# Designing a minibinder against a Thermoprotei ubiquitin

The target, ubiquitin from Thermoprotei (possibly one domain of it): MPIVKYIANLKTRVGVDQEKIEARTLREVISKVSEKVTDLVDFDGKTTGLYVILVNDVDHRLLGEEYILGDNDVITILPVIHGG

The starting design, a 94-residue minibinder: SSKEAAEIIRAIFSAIVAILNEGDEDDIEILTKLLGNNEELKEEVLKAAKKVVEKDKDGNGEVEVEFEGYPTETLTKEGSKRLRELAEKLLKAQ

Modelled complex:
């Protein structure tokens, strides 16, 4: 199970600093995290750009949604701050 | 592609500014590790730190930072201090 780490104010919003998520692919992790971080994806399920999503320090866009996750993979979710 | 990579680096830089201003120590540690593993991002952070020092040599206040194609971000006094400390760590790790 990959580990998801939440950065800055996401820790408070989610209620934990990190968690293991039962998921095989990057798409599955994003879908499950979006249940807690509802602005992670839009109505079409596409990432909103309000967050940076890294898999072992690589931006998720470079890997693709079918990327297979292993038990030692770490997903880091960083909020992108735009005023307000 | 180089356009896609630039957009990714710009988004990460905006998130870095937020972490420097308002993150906790664990967030800073994660950021330090990220920069140690990503040479292109490290170079952009070092360029930003150089500009911050040029704008406020004494480190006495808030500093505006610019990244090409992105709105100006503001580093608080604490954020500016953290950026300088981070840059020093990155240079010593070479």
């Amino acid at each position: 199970m990959p580990i998801v780490k939440y950065i800055a104010n996401l820790k408070t919003r989610v209620g934990v600093d990190q968690e293991k998520i039962e998921a095989r692919t990057l798409r599955e992790v994003i879908s499950k995290v979006s249940e807690k971080v509802t602005d992670l994806v839009d109505f079409d399920g596409k990432t909103t750009g309000l967050y940076v999503i890294l898999v072992n320090d690589v931006d998720h866009r470079l890997l693709g949604e079918e990327y297979i996750l292993g038990d030692n993979d770490v997903i880091t979710i960083l909020p992108v701050i735009h005023g307000g | 592609s180089s356009k896609e990579a630039a957009e990714i680096i710009r988004a990460i830089f905006s998130a870095i500014v937020a972490i420097l201003n308002e993150g906790d120590e664990d967030d800073i540690e994660i950021l330090t590790k990220l920069l140690g593993n990503n040479e292109e991002l490290k170079e952009e952070v070092l360029k930003a730190a150089k500009k911050v020092v040029e704008k406020d040599k004494d480190g006495n206040g808030e500093v505006e930072v610019e990244f090409e194609g992105y709105p100006t971000e503001t580093l608080t006094k604490e954020g500016s201090k953290r950026l300088r400390e981070l840059a020093e760590k990155l240079l010593k790790a070479q």

The target's site combines hydrophobic strand residues (Ile7, Val52, Leu54, Leu78) with helix residues Lys11, Arg61 and Leu62 and loop residues Ala8, Asp57, Asp59, Val80 and Ile81. The binder meets it mainly with its first two helices. All structures and binding outcomes here are computer predictions, not measurements.

Each step is compared with the working design, the best so far. Residues are the binder's unless marked as the target's.

## Step 1

Q: Glu4, in helix 1, only grazes target Arg61. What does E4L do?

A: The design ranks higher, and the swap is kept. Leu4 rests against target Leu62, probably a better hydrophobic match than glutamate offers. Elsewhere, Glu73 gains contact with target Ile81.

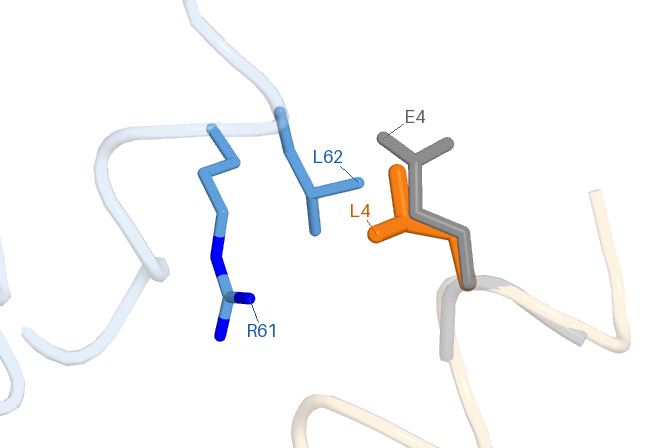
E4L near target Arg61 and Leu62, with the old side chain gray, the new one orange and target residues blue. Throughout, dashed lines are the polar contacts of just the one model drawn; the text follows the consensus of the predictions, so the two can differ.

## Step 2

Q: Ile30, in helix 2, lies against target Ile7. How does I30F fare?

A: It ranks higher and joins the working design. Phe30 contacts target Thr76 and Leu78 instead, suggesting that the broad ring covers this strand surface better.

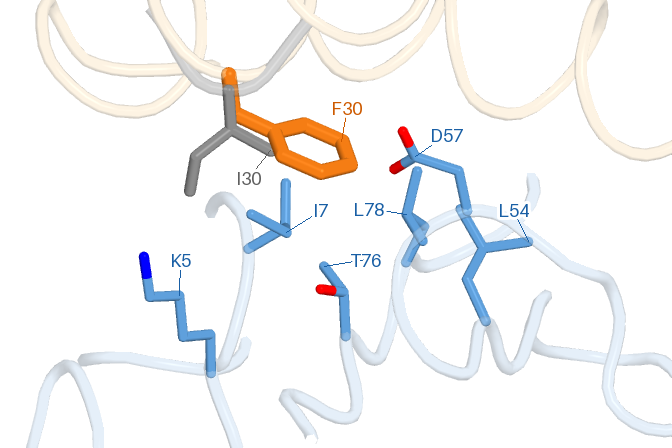
I30F with target Ile7, Thr76 and Leu78.

## Step 3

Q: In helix 1, Leu4 touches target Arg61 and Leu62, while Ile8 touches target Asp59 and Leu62. What follows from L4I with I8Y?

A: The pair ranks far lower and is dropped. Ile4 retains only target Arg61, and Tyr8 only target Asp59. Losing both contacts with target Leu62 is a plausible cause, though either swap could be responsible.

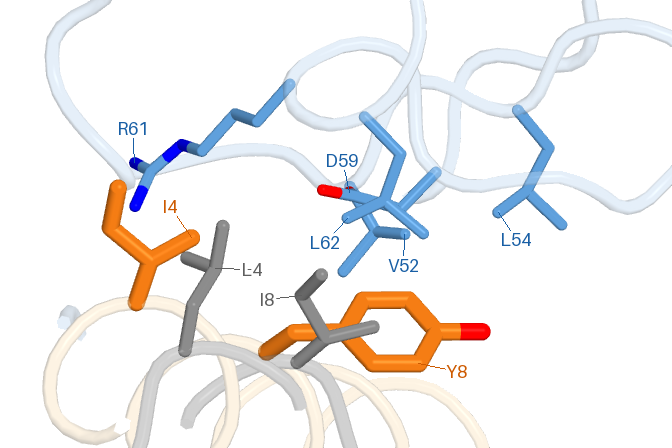
L4I and I8Y with target Asp59, Arg61 and Leu62.

## Step 4

Q: Glu22, in helix 1, brushes target Ala8. Asp27, in helix 2, touches target Ile7, hydrogen-bonds to the target's Ala8 backbone and forms a salt bridge with target Lys11. What about E22L with D27Y?

A: This variant ranks lower and is set aside. Leu22 meets target Ala8 and Asn9. Tyr27 keeps the same partners, but a hydrogen bond replaces the salt bridge, and Leu34 loses target Leu54 and Asp57. The bulky ring may displace helix 2, though neither swap is isolated.

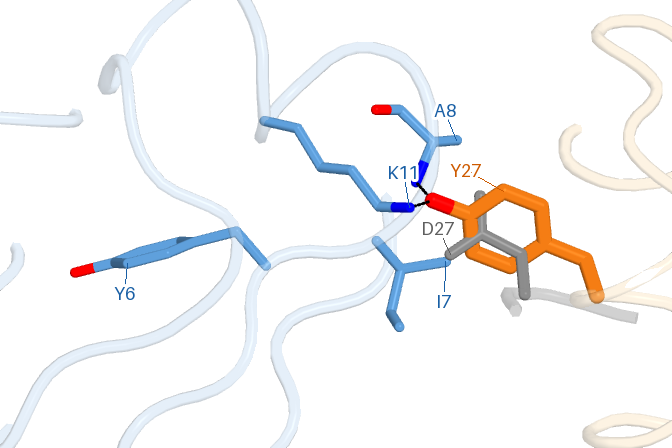
D27Y with target Ile7, Ala8 and Lys11.

## Step 5

Q: Ile8 sits against target Asp59 and Leu62. How does I8E compare?

A: It ranks far lower, so Ile8 stays. Glu8 forms a salt bridge with target Arg61 but gives up both original contacts. The charge pair apparently cannot replace that packing.

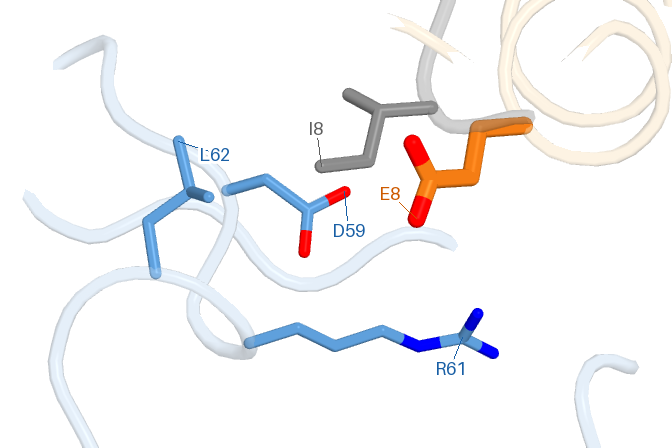
I8E with target Asp59, Arg61 and Leu62.

## Step 6

Q: Ile19, in helix 1, touches target Ile7, and Asp27 engages target Ile7, Ala8 and Lys11. What happens with I19L and D27E?

A: The result ranks far lower and is discarded. Both new residues keep the same contacts, which leaves the drop unexplained. Even chemically similar swaps can be costly.

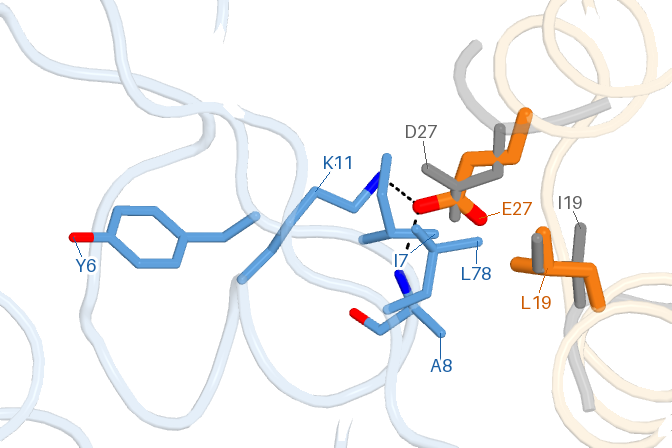
I19L and D27E with target Ile7, Ala8 and Lys11.

## Step 7

Q: Where does I8L land, given Ile8's contacts with target Asp59 and Leu62?

A: It ranks far lower, and the working design stands. Leu8 holds target Asp59 but misses target Leu62, as tyrosine and glutamate do. Leucine is an isomer of isoleucine, so branching close to the backbone probably matters to the fit.

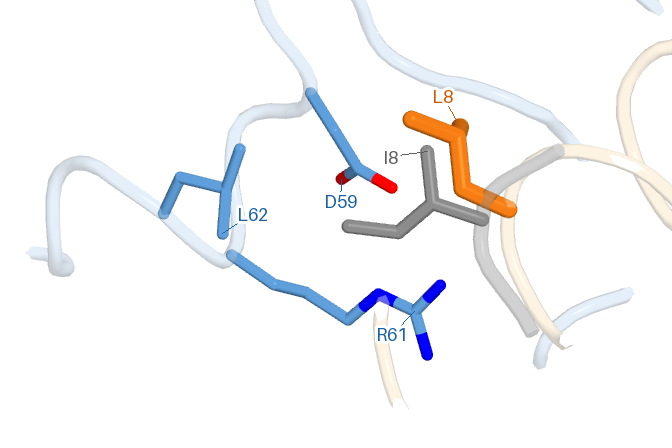
I8L with target Asp59, Arg61 and Leu62.

## Step 8

Q: Loop residue Gly23 skims target Ala8, and Phe30 covers target Thr76 and Leu78. What comes of G23V with F30R?

A: Together they rank lower and are not kept. Val23 still only skims target Ala8. Arg30 forms a salt bridge with target Asp57 and hydrogen-bonds to target Thr76, but leaves target Leu78. Helix 1 contacts also rearrange, with Ala15 losing that same leucine. Reduced hydrophobic cover or a less flexible loop could be the cause.

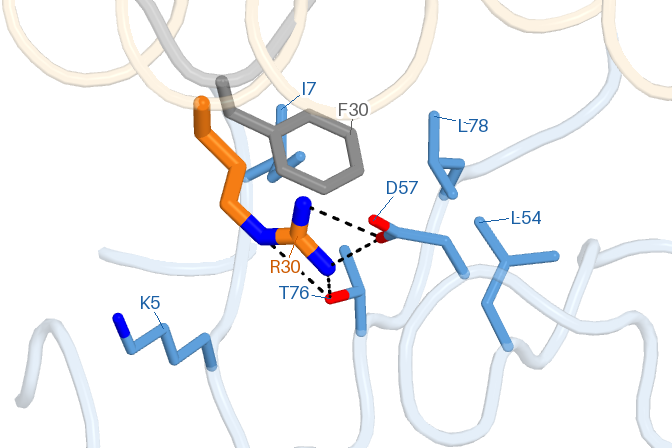
F30R with target Asp57, Thr76 and Leu78.

## Step 9

Q: Ala11, in helix 1, lightly touches target Val52, Arg61 and Val80. Loop residue Asn38 has no stable target contact. How do A11S and N38H perform?

A: The design ranks higher, and both carry forward. Ser11 hydrogen-bonds to target Arg61, and His38 leans on target Asp57. Ile8 gains target Arg61 and Ala18 gains target Val80, while Ile12 loses target Val52. Either new side chain may help by engaging a charged neighbour.

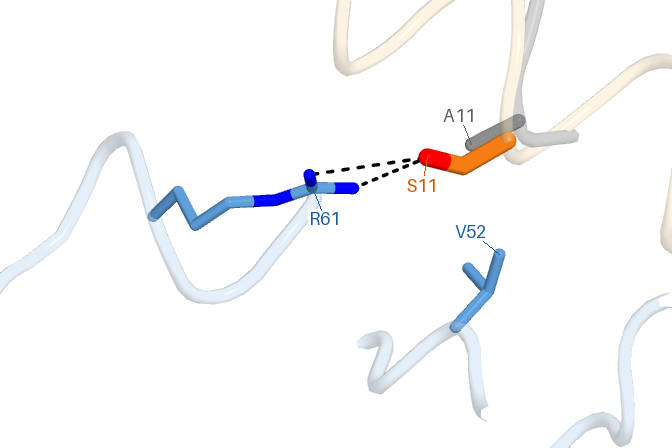
A11S with target Val52 and Arg61.

## Step 10

Q: Ala6, in helix 1, makes no lasting target contact, while Glu73, in strand 2, touches target Ile81. What do A6R and E73L bring?

A: They rank higher and enter the working design. Arg6 stays clear of the target, and Leu73 keeps the contact with target Ile81. Leucine plausibly suits that hydrophobic partner better, but the credit cannot be divided.

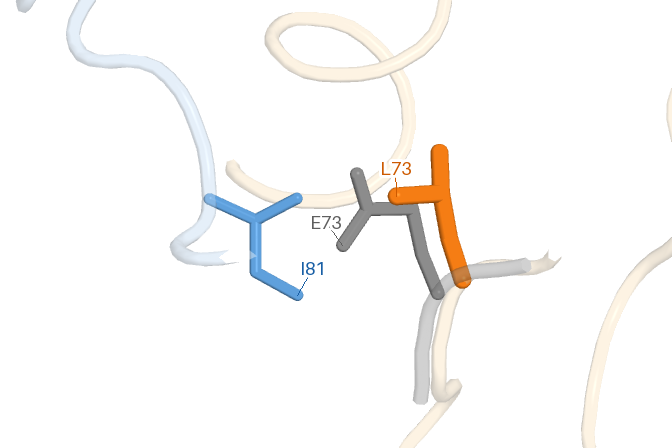
E73L with target Ile81.

## Step 11

Q: Neither Glu39, in helix 3, nor Ser80, in helix 4, steadily touches the target. What is the effect of E39P with S80A?

A: The ranking is about level, and neither is adopted. Both new residues also lack target contacts, consistent with little change.

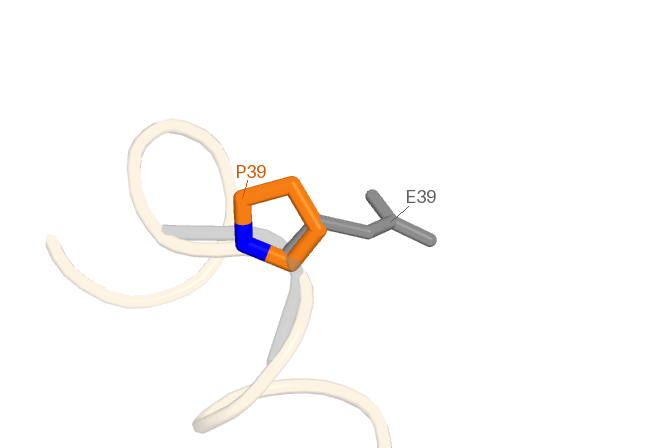
E39P, with no target residue close enough to draw.

## Step 12

Q: Glu22 makes only glancing contact with target Ala8. How does E22R turn out?

A: It ranks lower, so Glu22 remains. Arg22 finds no stable partner, and Ser14 loses both its contact with target Val80 and its backbone-to-backbone hydrogen bond with target Ile81. The swap may subtly shift how helix 1 sits.

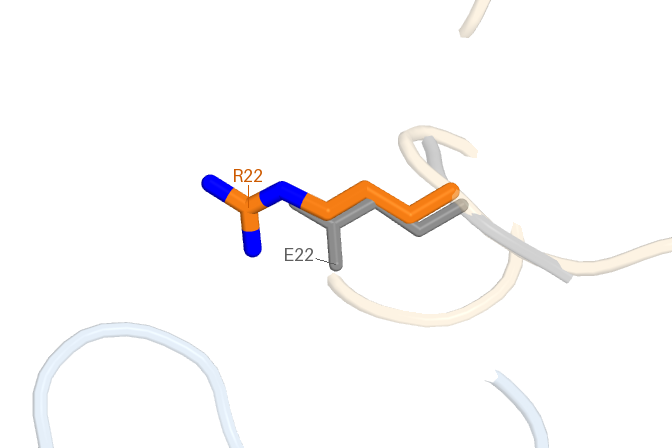
E22R, with no target residue within drawing range.

## Step 13

Q: Ala5, in helix 1, and Glu39 both lack steady target contacts. What about A5K with E39P?

A: The combination ranks lower and is dropped. Neither new residue engages the target, so contacts offer no explanation. Step 11 casts suspicion on A5K, without isolating it.

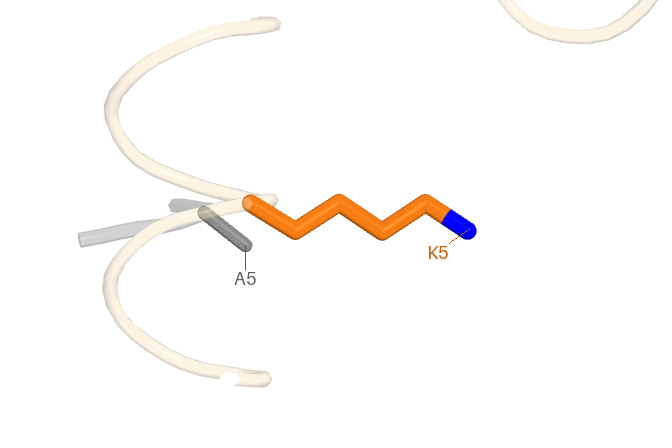
A5K, with no target residue near enough to show.

## Step 14

Q: Asp27 links to target Ile7, Ala8 and Lys11. What does D27V do?

A: The design ranks far lower, and Asp27 is retained. Val27 makes no stable target contact, and Ser14 again loses its target Val80 contact and backbone-to-backbone bond. Asp26 takes up a salt bridge with target Lys11, and Ile19 gains target Ala8 and Pro79, evidently without compensating. Aspartate probably supplies both the chemistry and the length this spot needs.

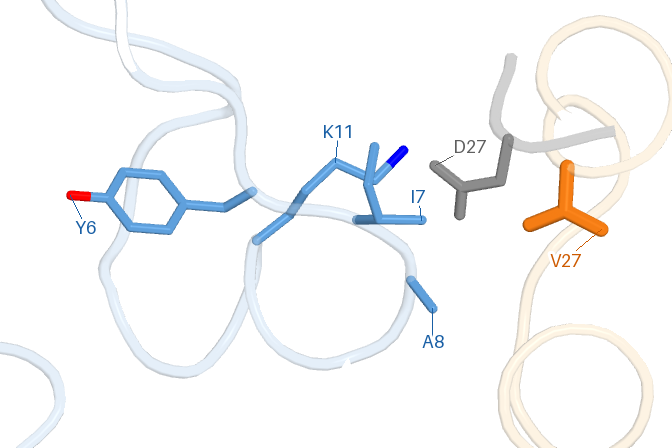
D27V with target Ile7, Ala8 and Lys11.

## Step 15

Q: Ile8 now touches target Asp59, Arg61 and Leu62. How does I8E fare in this setting?

A: Again it ranks far lower and is discarded. Glu8 touches only target Arg61, with no salt bridge. Ser14 loses its backbone-to-backbone bond and Ala18 loses target Val80. Leu4 gains target Leu62 and Thr72 bonds to the target's Gly84 backbone, but isoleucine's fit seems to count for more.

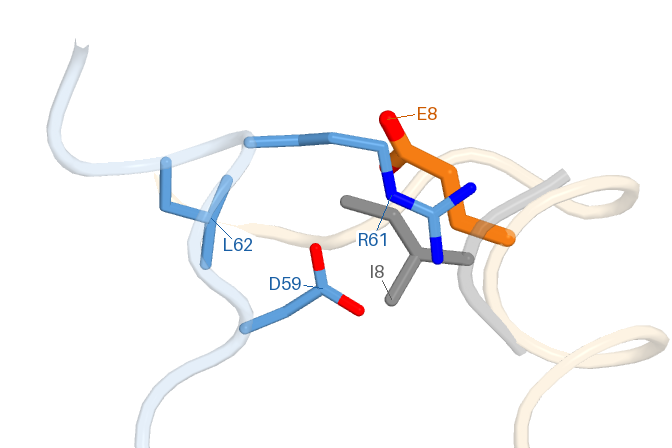
I8E beside target Asp59, Arg61 and Leu62.

## Step 16

Q: Ala5 and Phe13, both in helix 1, have no regular target contact. What follows from A5K with F13L?

A: This pair ranks lower and is left behind. Neither new residue contacts the target, yet Ala18 loses target Val80. An effect on the binder's own packing is possible, but the contacts do not settle it.

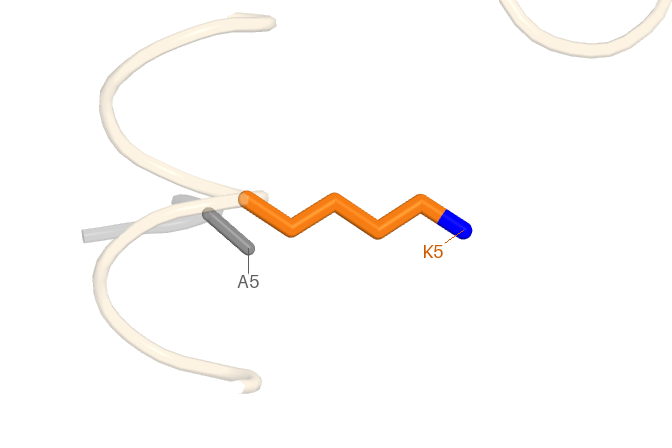
A5K, with no target residue close enough to appear.

## Step 17

Q: Gly23 grazes target Ala8, and Leu34, in helix 2, rests on target Asp57. How do G23P and L34A compare?

A: They rank far lower, leaving the working design unchanged. Neither new residue holds a target contact, and Ser14 loses its backbone-to-backbone bond, though Leu4 gains target Leu62. Proline may strain the loop, or alanine may be too short to reach.

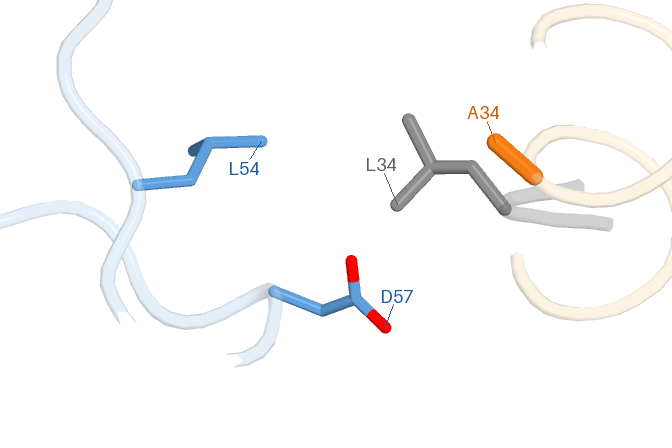
L34A with target Leu54 and Asp57.

## What this target wants

The best design comes from step 10: SSKLAREIIRSIFSAIVAILNEGDEDDIEFLTKLLGNHEELKEEVLKAAKKVVEKDKDGNGEVEVEFEGYPTLTLTKEGSKRLRELAEKLLKAQ

It carries E4L, A6R, A11S, I30F, N38H and E73L, ranks far higher than the start and has a confidently predicted interface.

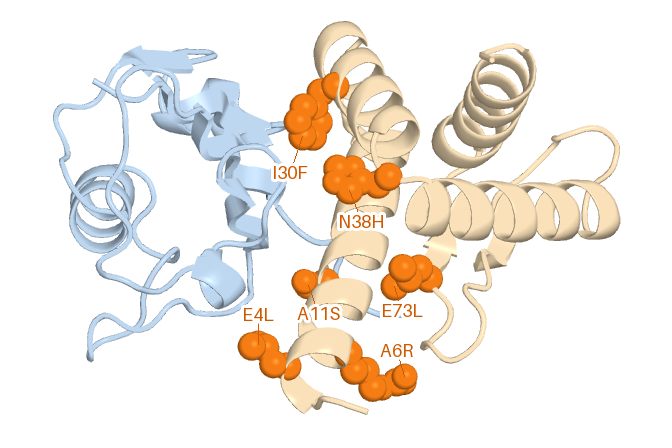
The final complex, target pale blue and binder pale orange, with side chains that differ from the start as orange spheres.

The predictions favor isoleucine at 8, against target Asp59, Arg61 and Leu62, and aspartate at 27, against target Ile7, Ala8 and Lys11. Every replacement tried at either position ranks lower, although some come paired with other swaps.

They also favor hydrophobic side chains along the interface: Leu4 by target Arg61 and aromatic Phe30 on target Thr76. With less direct evidence, they support Ile19 on target Ile7, Leu34 on target Asp57 and Leu73 on target Ile81. Small polar Ser11 at target Arg61 and His38 at target Asp57 are favored as a pair. Ser14's backbone bond to target Ile81 looks worth preserving, since several lower-ranking variants lose it.

The predictions argue against trading hydrophobic packing for a salt bridge, putting arginine at 22, or assuming that similar side chains are interchangeable. They also suggest caution with Gly23 and Ala5, where every variant tried ranks lower, always alongside a second swap.